Designing a minibinder against a Bacteroidota antibiotic biosynthesis monooxygenase

The target was antibiotic biosynthesis monooxygenase from a Bacteroidota bacterium.

Target sequence: MISRLVKMTFDPLKVEEFLRIFEENAEKIRSFPGCKHLELLHSCEFSNILFTFSLWESHENLDEYRASELFVTVWLQTKKLFSAPAEAWSLNKKWPHADNLTKKVKN

Starting binder: GEEKSAQFYKRMMNHYLEDAKEAAEEAEDEEEYNKAFGELAEDLLEDFQDYIAYNPRASEKAAKKYFNKFLKDGKKLLKKLLSR

A model of the two together, with the target as the first chain:
């Protein structure tokens, strides 16, 4: 399970346009093979900073998404609205511990 | 990995090429087109560099291939503009 975090810094006047783009595409992204979770997060301190947080079964599933026409189309629409370069991280969960690493299996 | 990065580069390049075609149709002269195309090329290169930065399995060779193809196709559009 890969956690993907993307930070986006928008032109403040274009945040509403981004929200429309995300709303139009969120279900498609969430339904993409291997996507297990998708949420949009808004900075409590800066109205023009938003994050997407998503969970992917594997790096391969994430790579397939990031190479897809869906990703490319949405990204091209979204990056036009930025006021600073986006930042992104692929992350492994360190806590809480994964259930399959800490579970005892009864046979 | 490498095959998925080539797919990304090709798809991204094709979108920018459509923008370049529109710029060639709207431009009144070579200078106007070259400015618009230069901006598209800078944006495309940035997208390729960002993809490589966030995907350690990405093919830099494929990125160079598709970027050079974009530049070549942009020159073809300029020749077509100048022949009008």
């Amino acid at each position: 399970m890969i956690s993907r975090l993307v930070k986006m810094t928008f032109d403040p006047l274009k945040v509403e346009e981004f929200l429309r783009i995300f709303e139009e595409n969120a279900e498609k992204i969430r339904s993409f093979p291997g996507c297990k979770h998708l949420e949009l997060l808004h900075s409590c301190e800066f109205s023009n900073i938003l994050f997407t947080f998503s969970l992917w079964e594997s790096h391969e599933n994430l790579d397939e998404y990031r190479a897809s026409e869906l990703f490319v189309t949405v990204w091209l629409q979204t990056k036009k609205l930025f006021s600073a370069p986006a930042e992104a991280w692929s992350l492994n969960k360190k806590w809480p511990h994964a259930d399959n690493l800490t579970k005892k299996v009864k046979n | 990995g490498e095959e998925k990065s080539a797919q990304f580069y090709k798809r991204m390049m094709n979108h920018y090429l459509e923008d370049a075609k529109e710029a060639a149709e709207e431009a009144e002269d070579e200078e106007e087109y070259n400015k618009a195309f230069g901006e598209l090329a800078e944006d495309l290169l940035e997208d390729f560099q960002d993809y490589i930065a966030y995907n350690p399995r990405a093919s830099e060779k494929a990125a160079k291939k598709y970027f050079n193809k974009f530049l070549k196709d942009g020159k073809k559009l300029l020749k077509k503009l100048l022949s009008r």

All structures and binding outcomes here were computed, and none was tested by experiment.

The first design changed Gln7 to Ile, in the binder's first helix, and Tyr54 to Met, in its second. Together they were predicted to improve binding greatly. Gln7 had only grazed the target, whereas Ile7 settled against its Ala67. Tyr54 had touched target Ala88 and hydrogen-bonded to the backbone of Ala86. Met54 lay against both and Trp75, and its own backbone bonded to target Arg4. Binder Tyr51 also reached target Phe71, and binder Asn55 bonded to Arg4. Closer nonpolar packing probably helped, though neither edit can be credited alone. Both were carried forward.

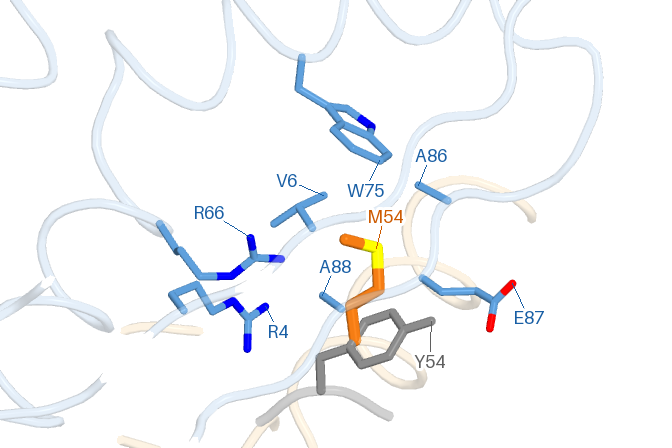
Tyr54 to Met, with the old side chain in gray, the new in orange and target residues, including Arg4, Trp75, Ala86 and Ala88, in blue. The close-ups each come from a single predicted structure, whose polar contacts are dashed; only those that persist from model to model count as bonds in the text.

Changing Arg11 to Leu in the first helix and Lys35 to Glu in the second was predicted to impair binding. Leu11 kept the contact with target Ser68 and added Val72, but could not replace arginine's hydrogen bond to the Ala67 backbone. Position 35 had no lasting target contact with either side chain. The cost could have come from the lost bond or indirectly from the charge reversal, and both edits were dropped.

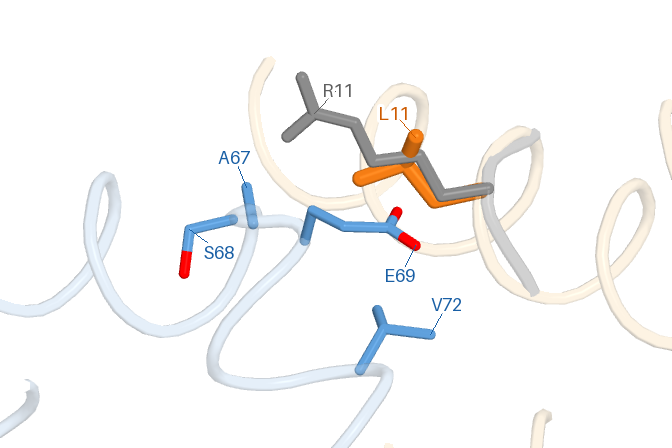
Arg11 to Leu beside target Ala67, Ser68 and Val72.

Ile7 to Lys with Met12 to Arg, both in the first helix, was predicted to destabilize the complex severely. The model no longer placed the binder reliably. Ile7 had rested on target Ala67, and Met12 on Val72 and Leu76, so the likely problem was putting charges against nonpolar surface.

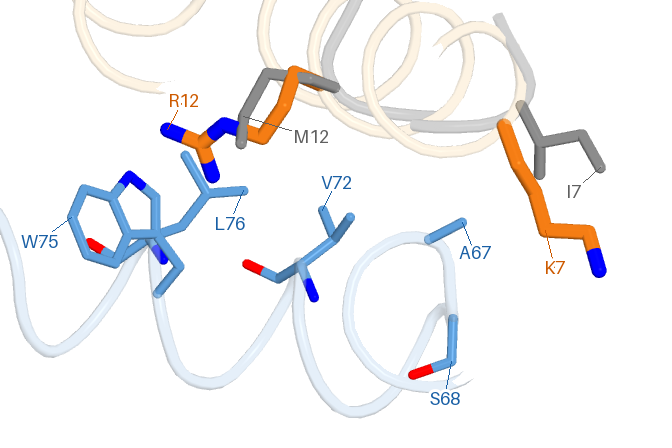
Met12 to Arg and Ile7 to Lys, overlaid on the earlier pose near target Ala67, Val72 and Leu76.

Two other first-helix edits, Lys4 to Ala and Lys21 to Glu, left predicted binding about the same. Lys4 had lain against target Asp63 and Glu64, while the short alanine reached only Asp63. Position 21 stayed clear of the target. The lysine's reach seemed to matter little despite its acidic neighbors, and the best design so far was unchanged.

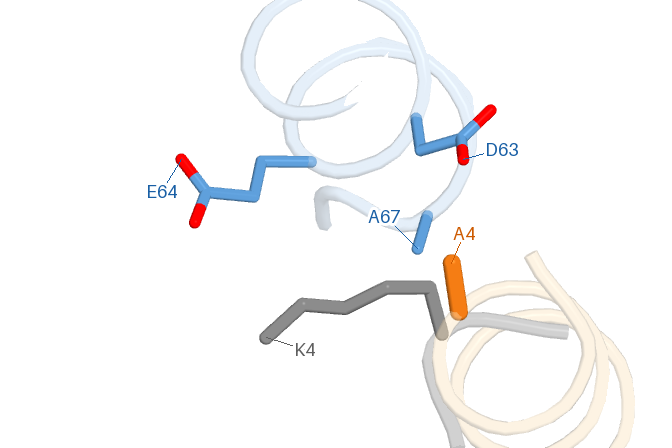
Lys4 to Ala near target Asp63 and Glu64.

The next design combined Arg11 to Lys with Glu46 to Tyr in the second helix, and was predicted to impair binding sharply. No dependable binding pose emerged. Lysine kept the charge of the arginine that had bonded to target Ala67, and Glu46 had made no steady target contact, so the earlier contacts did not explain a loss this large.

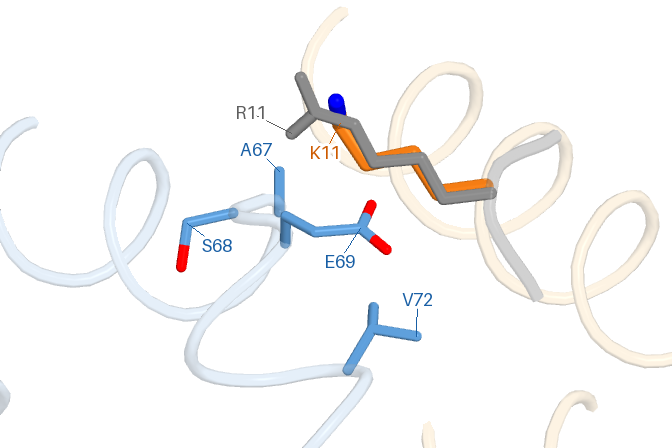
Arg11 to Lys near target Ala67 and Ser68.

Strong destabilization of the complex was predicted for Lys4 to Arg together with Arg11 to Trp. The binder's position became uncertain. Arginine preserved the positive charge facing target Asp63 and Glu64, which made the bulky tryptophan beside Ala67 and Ser68 the likelier culprit, although the edits were not separated.

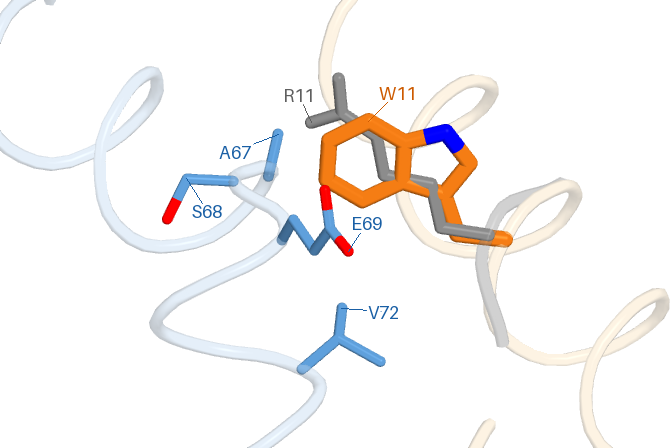
Arg11 to Trp alongside target Ala67, Ser68 and Val72.

In the second helix, Glu46 to Asp with Met54 to Phe was predicted to impair binding greatly. Asp46 only brushed target Lys79. Phe54 kept Ala88 but lost methionine's contacts with target Trp75, Ala86 and Arg4. Binder Tyr51 also left Phe71, and binder Asn55 left Arg4 and Arg66. A rigid ring may have seated this end of the helix less well than flexible methionine.

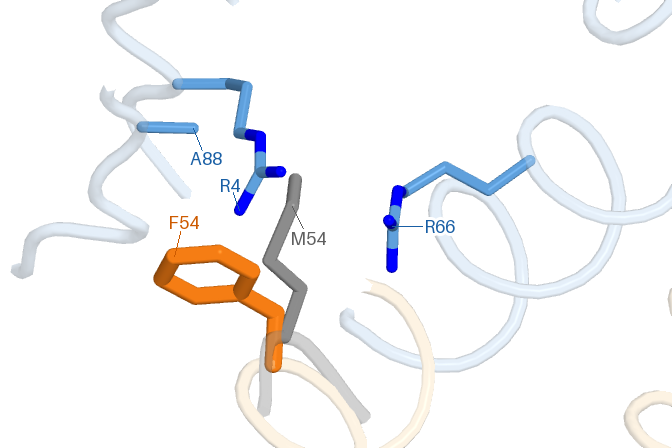
Met54 to Phe near target Arg4, Arg66 and Ala88, with the old binder overlaid on the new pose.

Pairing Arg11 to Lys with Met54 to Trp was predicted to destabilize the complex considerably. Lys11 touched target Ala67 and Ser68 without making the hydrogen bond. Trp54 still covered target Trp75, Ala86 and Ala88, but the backbone bond to Arg4 disappeared, as did binder Tyr51's contact with Phe71. Like tyrosine and phenylalanine at position 54, tryptophan came without that bond, suggesting that rings held the backbone out of place.

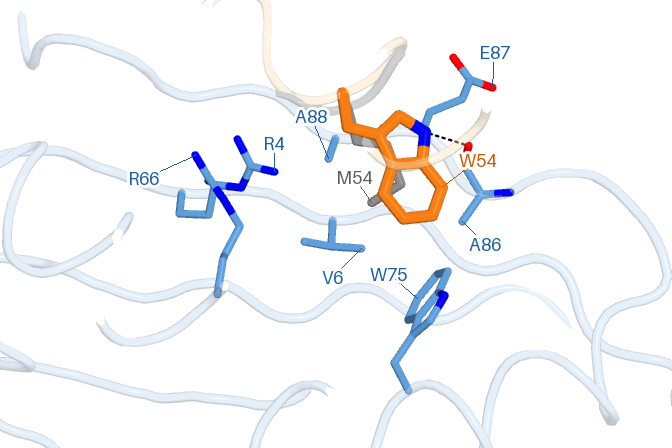
Met54 to Trp among target Arg4, Trp75, Ala86 and Ala88.

With Arg11 to Gln and Met54 to Pro, the prediction was a large impairment of binding. The binder found no well-defined placement. Proline lacks a backbone NH and could have distorted the helix end that met target Arg4, while the shorter glutamine may have failed to reach Ala67. The best design so far still carried only Ile7 and Met54.

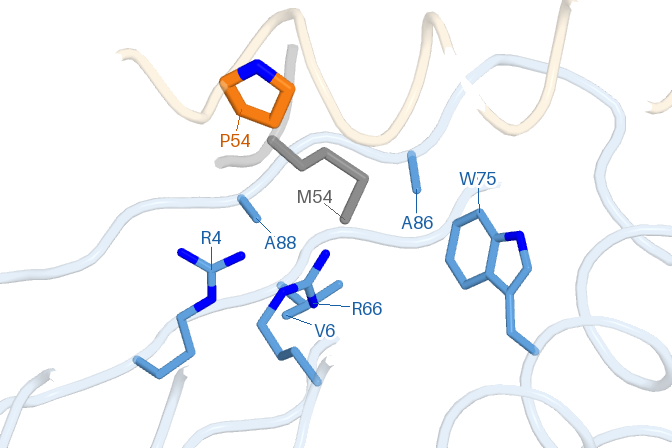
Met54 to Pro, overlaid on the earlier pose near target Arg4, Trp75 and Ala88.

Arg11 to Leu, this time with Tyr51 to Phe in the second helix, was predicted to stabilize the complex. Leu11 again traded the bond to target Ala67 for contact with Val72. Phe51 retained target Arg66 and Phe71 and added Trp75, which binder Met12 and Asp50 now touched as well. Removing the hydroxyl may have let the ring sit closer to these aromatic residues. Leu11 had also appeared in a poorer design, which pointed toward Phe51 without proving its role. Both edits were kept.

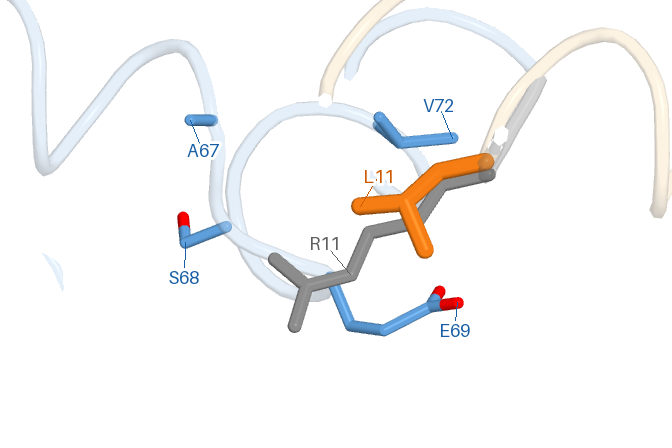
Arg11 to Leu next to target Ser68 and Val72.

A single edit in the first helix, Phe8 to Tyr, was predicted to improve binding. Either ring lay against target Phe71 and Val72, and the added hydroxyl made no evident hydrogen bond to the target. Binder Met12 and Asp50 lost their contacts with Trp75, and binder Asp47 packed less against Lys79, though their salt bridge remained. The contacts did not account for the gain. This became the best design so far.

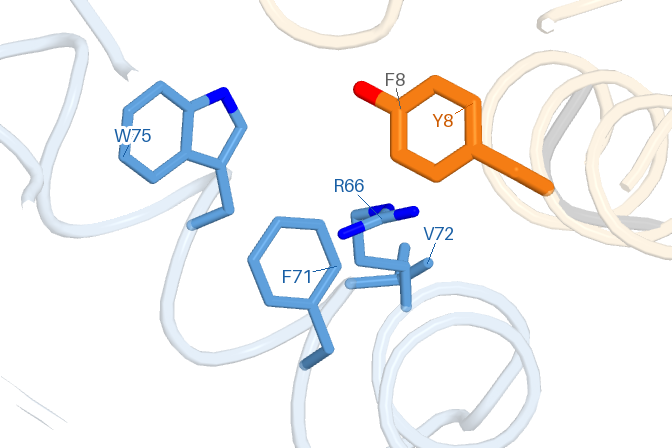
Phe8 to Tyr against target Phe71 and Val72.

His15 to Phe in the first helix, with Arg57 to Ala in the loop after the second, was predicted to destabilize the complex markedly. Phe15 touched target Val72 and Leu76 but could not make histidine's hydrogen bond to Glu69. Ala57 gave up arginine's packing and hydrogen bond with target His59. Binder Lys4 and Leu11 also slipped from Glu64 and Ser68, respectively. The extra nonpolar contact apparently did not make up for the lost polar ones.

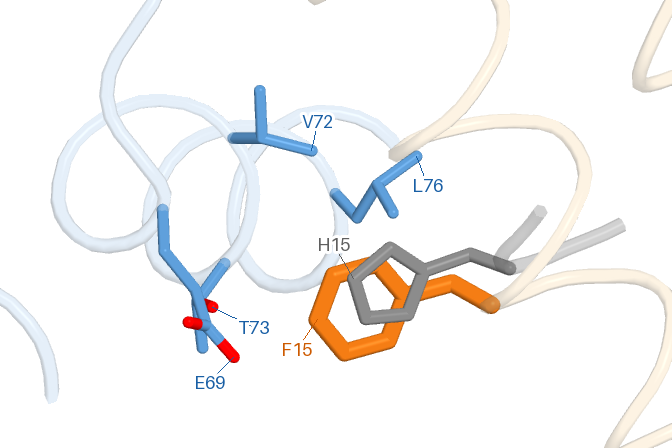
His15 to Phe near target Glu69, Val72 and Leu76.

Reverting Tyr8 to Phe while changing Phe51 to Val was predicted to impair binding heavily. Phe8 still met target Phe71 and Val72, but the small Val51 hardly reached Arg66, and binder Asn55 lost its bonds to target Arg4 and Arg66. The earlier Phe8 design had trailed by less, so valine probably added to the damage.

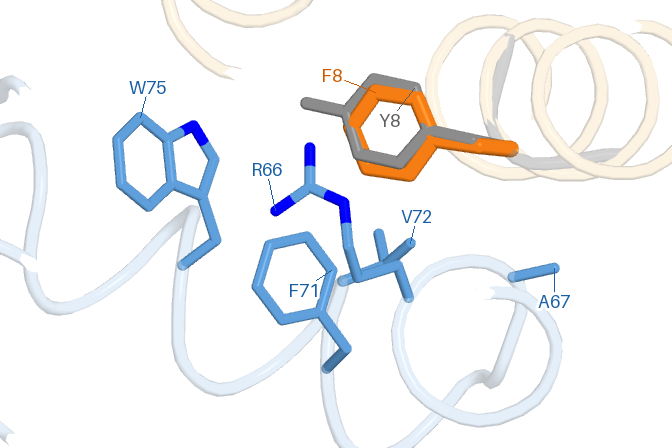
Tyr8 to Phe beside target Phe71 and Val72.

Phe51 to Leu, made alone, was predicted to destabilize the complex greatly. The model could not settle on a pose. Phe51 had lain against target Arg66, whose flat charged group can stack with a ring. Since tyrosine and phenylalanine had served here while valine and leucine fared badly, the site seemed to need an aromatic side chain.

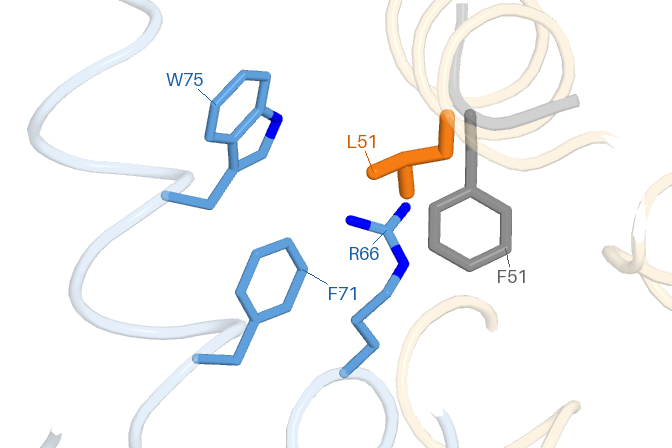
Phe51 to Leu near target Arg66, Phe71 and Trp75.

Ile7 to Val with Leu11 to Lys was predicted to leave binding essentially unchanged. Val7 still rested on target Ala67. Lys11 kept Val72 and exchanged contacts with Ser68 and Glu69 for a hydrogen bond to the Ala67 backbone. Lysine was tolerated here, so the earlier losses with it may have come from the accompanying edits or the different background. Neither edit was adopted.

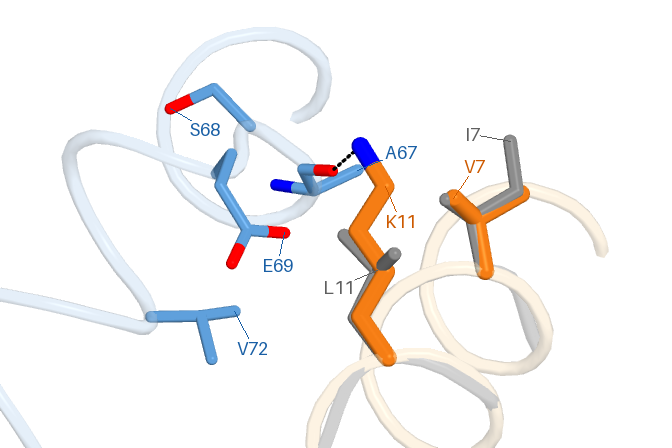
Leu11 to Lys and Ile7 to Val near target Ala67, Ser68, Glu69 and Val72.

Lys4 to Gln with Leu11 to Ile was predicted to impair binding. Gln4 kept target Asp63 and Glu64 and added Ala67, while Ile11 held only Val72, losing Ser68 and Glu69. Because a design with alanine at position 4 had held up, isoleucine's reduced reach was the likelier cause. Both edits were set aside.

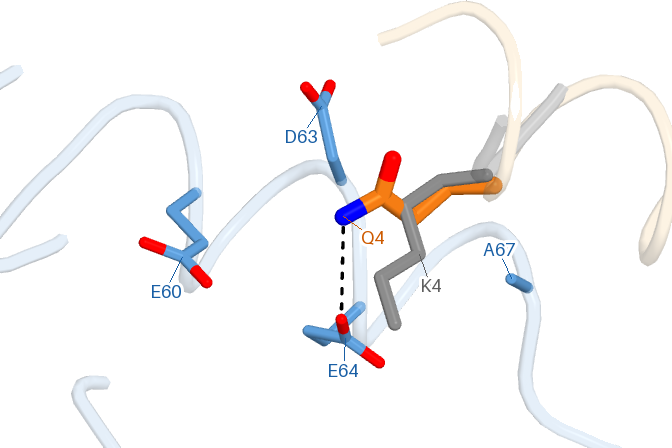
Lys4 to Gln beside target Asp63, Glu64 and Ala67.

The best design overall carried Ile7, Tyr8, Leu11, Phe51 and Met54. It had a confidently modelled interface and was predicted to bind far better than the starting binder.

Final binder: GEEKSAIYYKLMMNHYLEDAKEAAEEAEDEEEYNKAFGELAEDLLEDFQDFIAMNPRASEKAAKKYFNKFLKDGKKLLKKLLSR

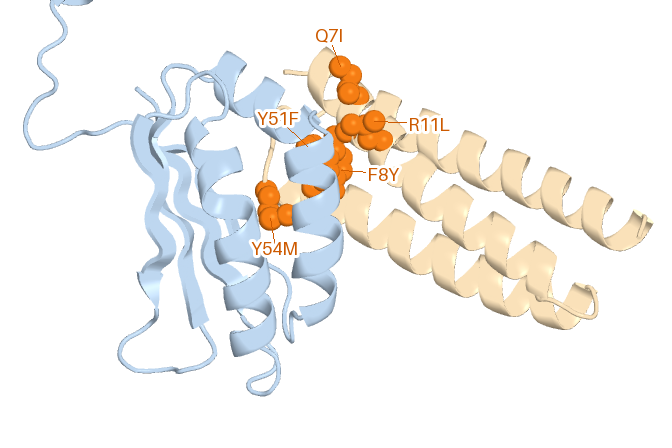
The final complex, with the target in pale blue, the binder in pale orange and the side chains changed from the start as orange spheres.

Against this target, the predictions favored a mostly nonpolar face on the binder's first helix: Ile or Val at position 7 on target Ala67, Tyr over Phe at 8 on Phe71 and Val72, and Met12 on Val72 and Leu76. Position 11 accepted Leu or Lys depending on its companions, and position 4 seemed forgiving. On the second helix, they favored an aromatic ring at 51 against target Arg66, and a flexible Met at 54 lying on Trp75, Ala86 and Ala88 with its backbone bonded to Arg4.

Around that core, the favored design kept polar links from binder His15 to target Glu69, Tyr16 and Asp47 to Lys79, Asn55 to Arg4 and Arg66, and Arg57 to His59, though none was tested alone. The predictions argued most directly against an aliphatic side chain at 51. On the evidence of paired edits, they also disfavored charges at 7 and 12, Trp or Ile at 11, aromatic rings or proline at 54, and removing the hydrogen-bonding side chains at 15 and 57.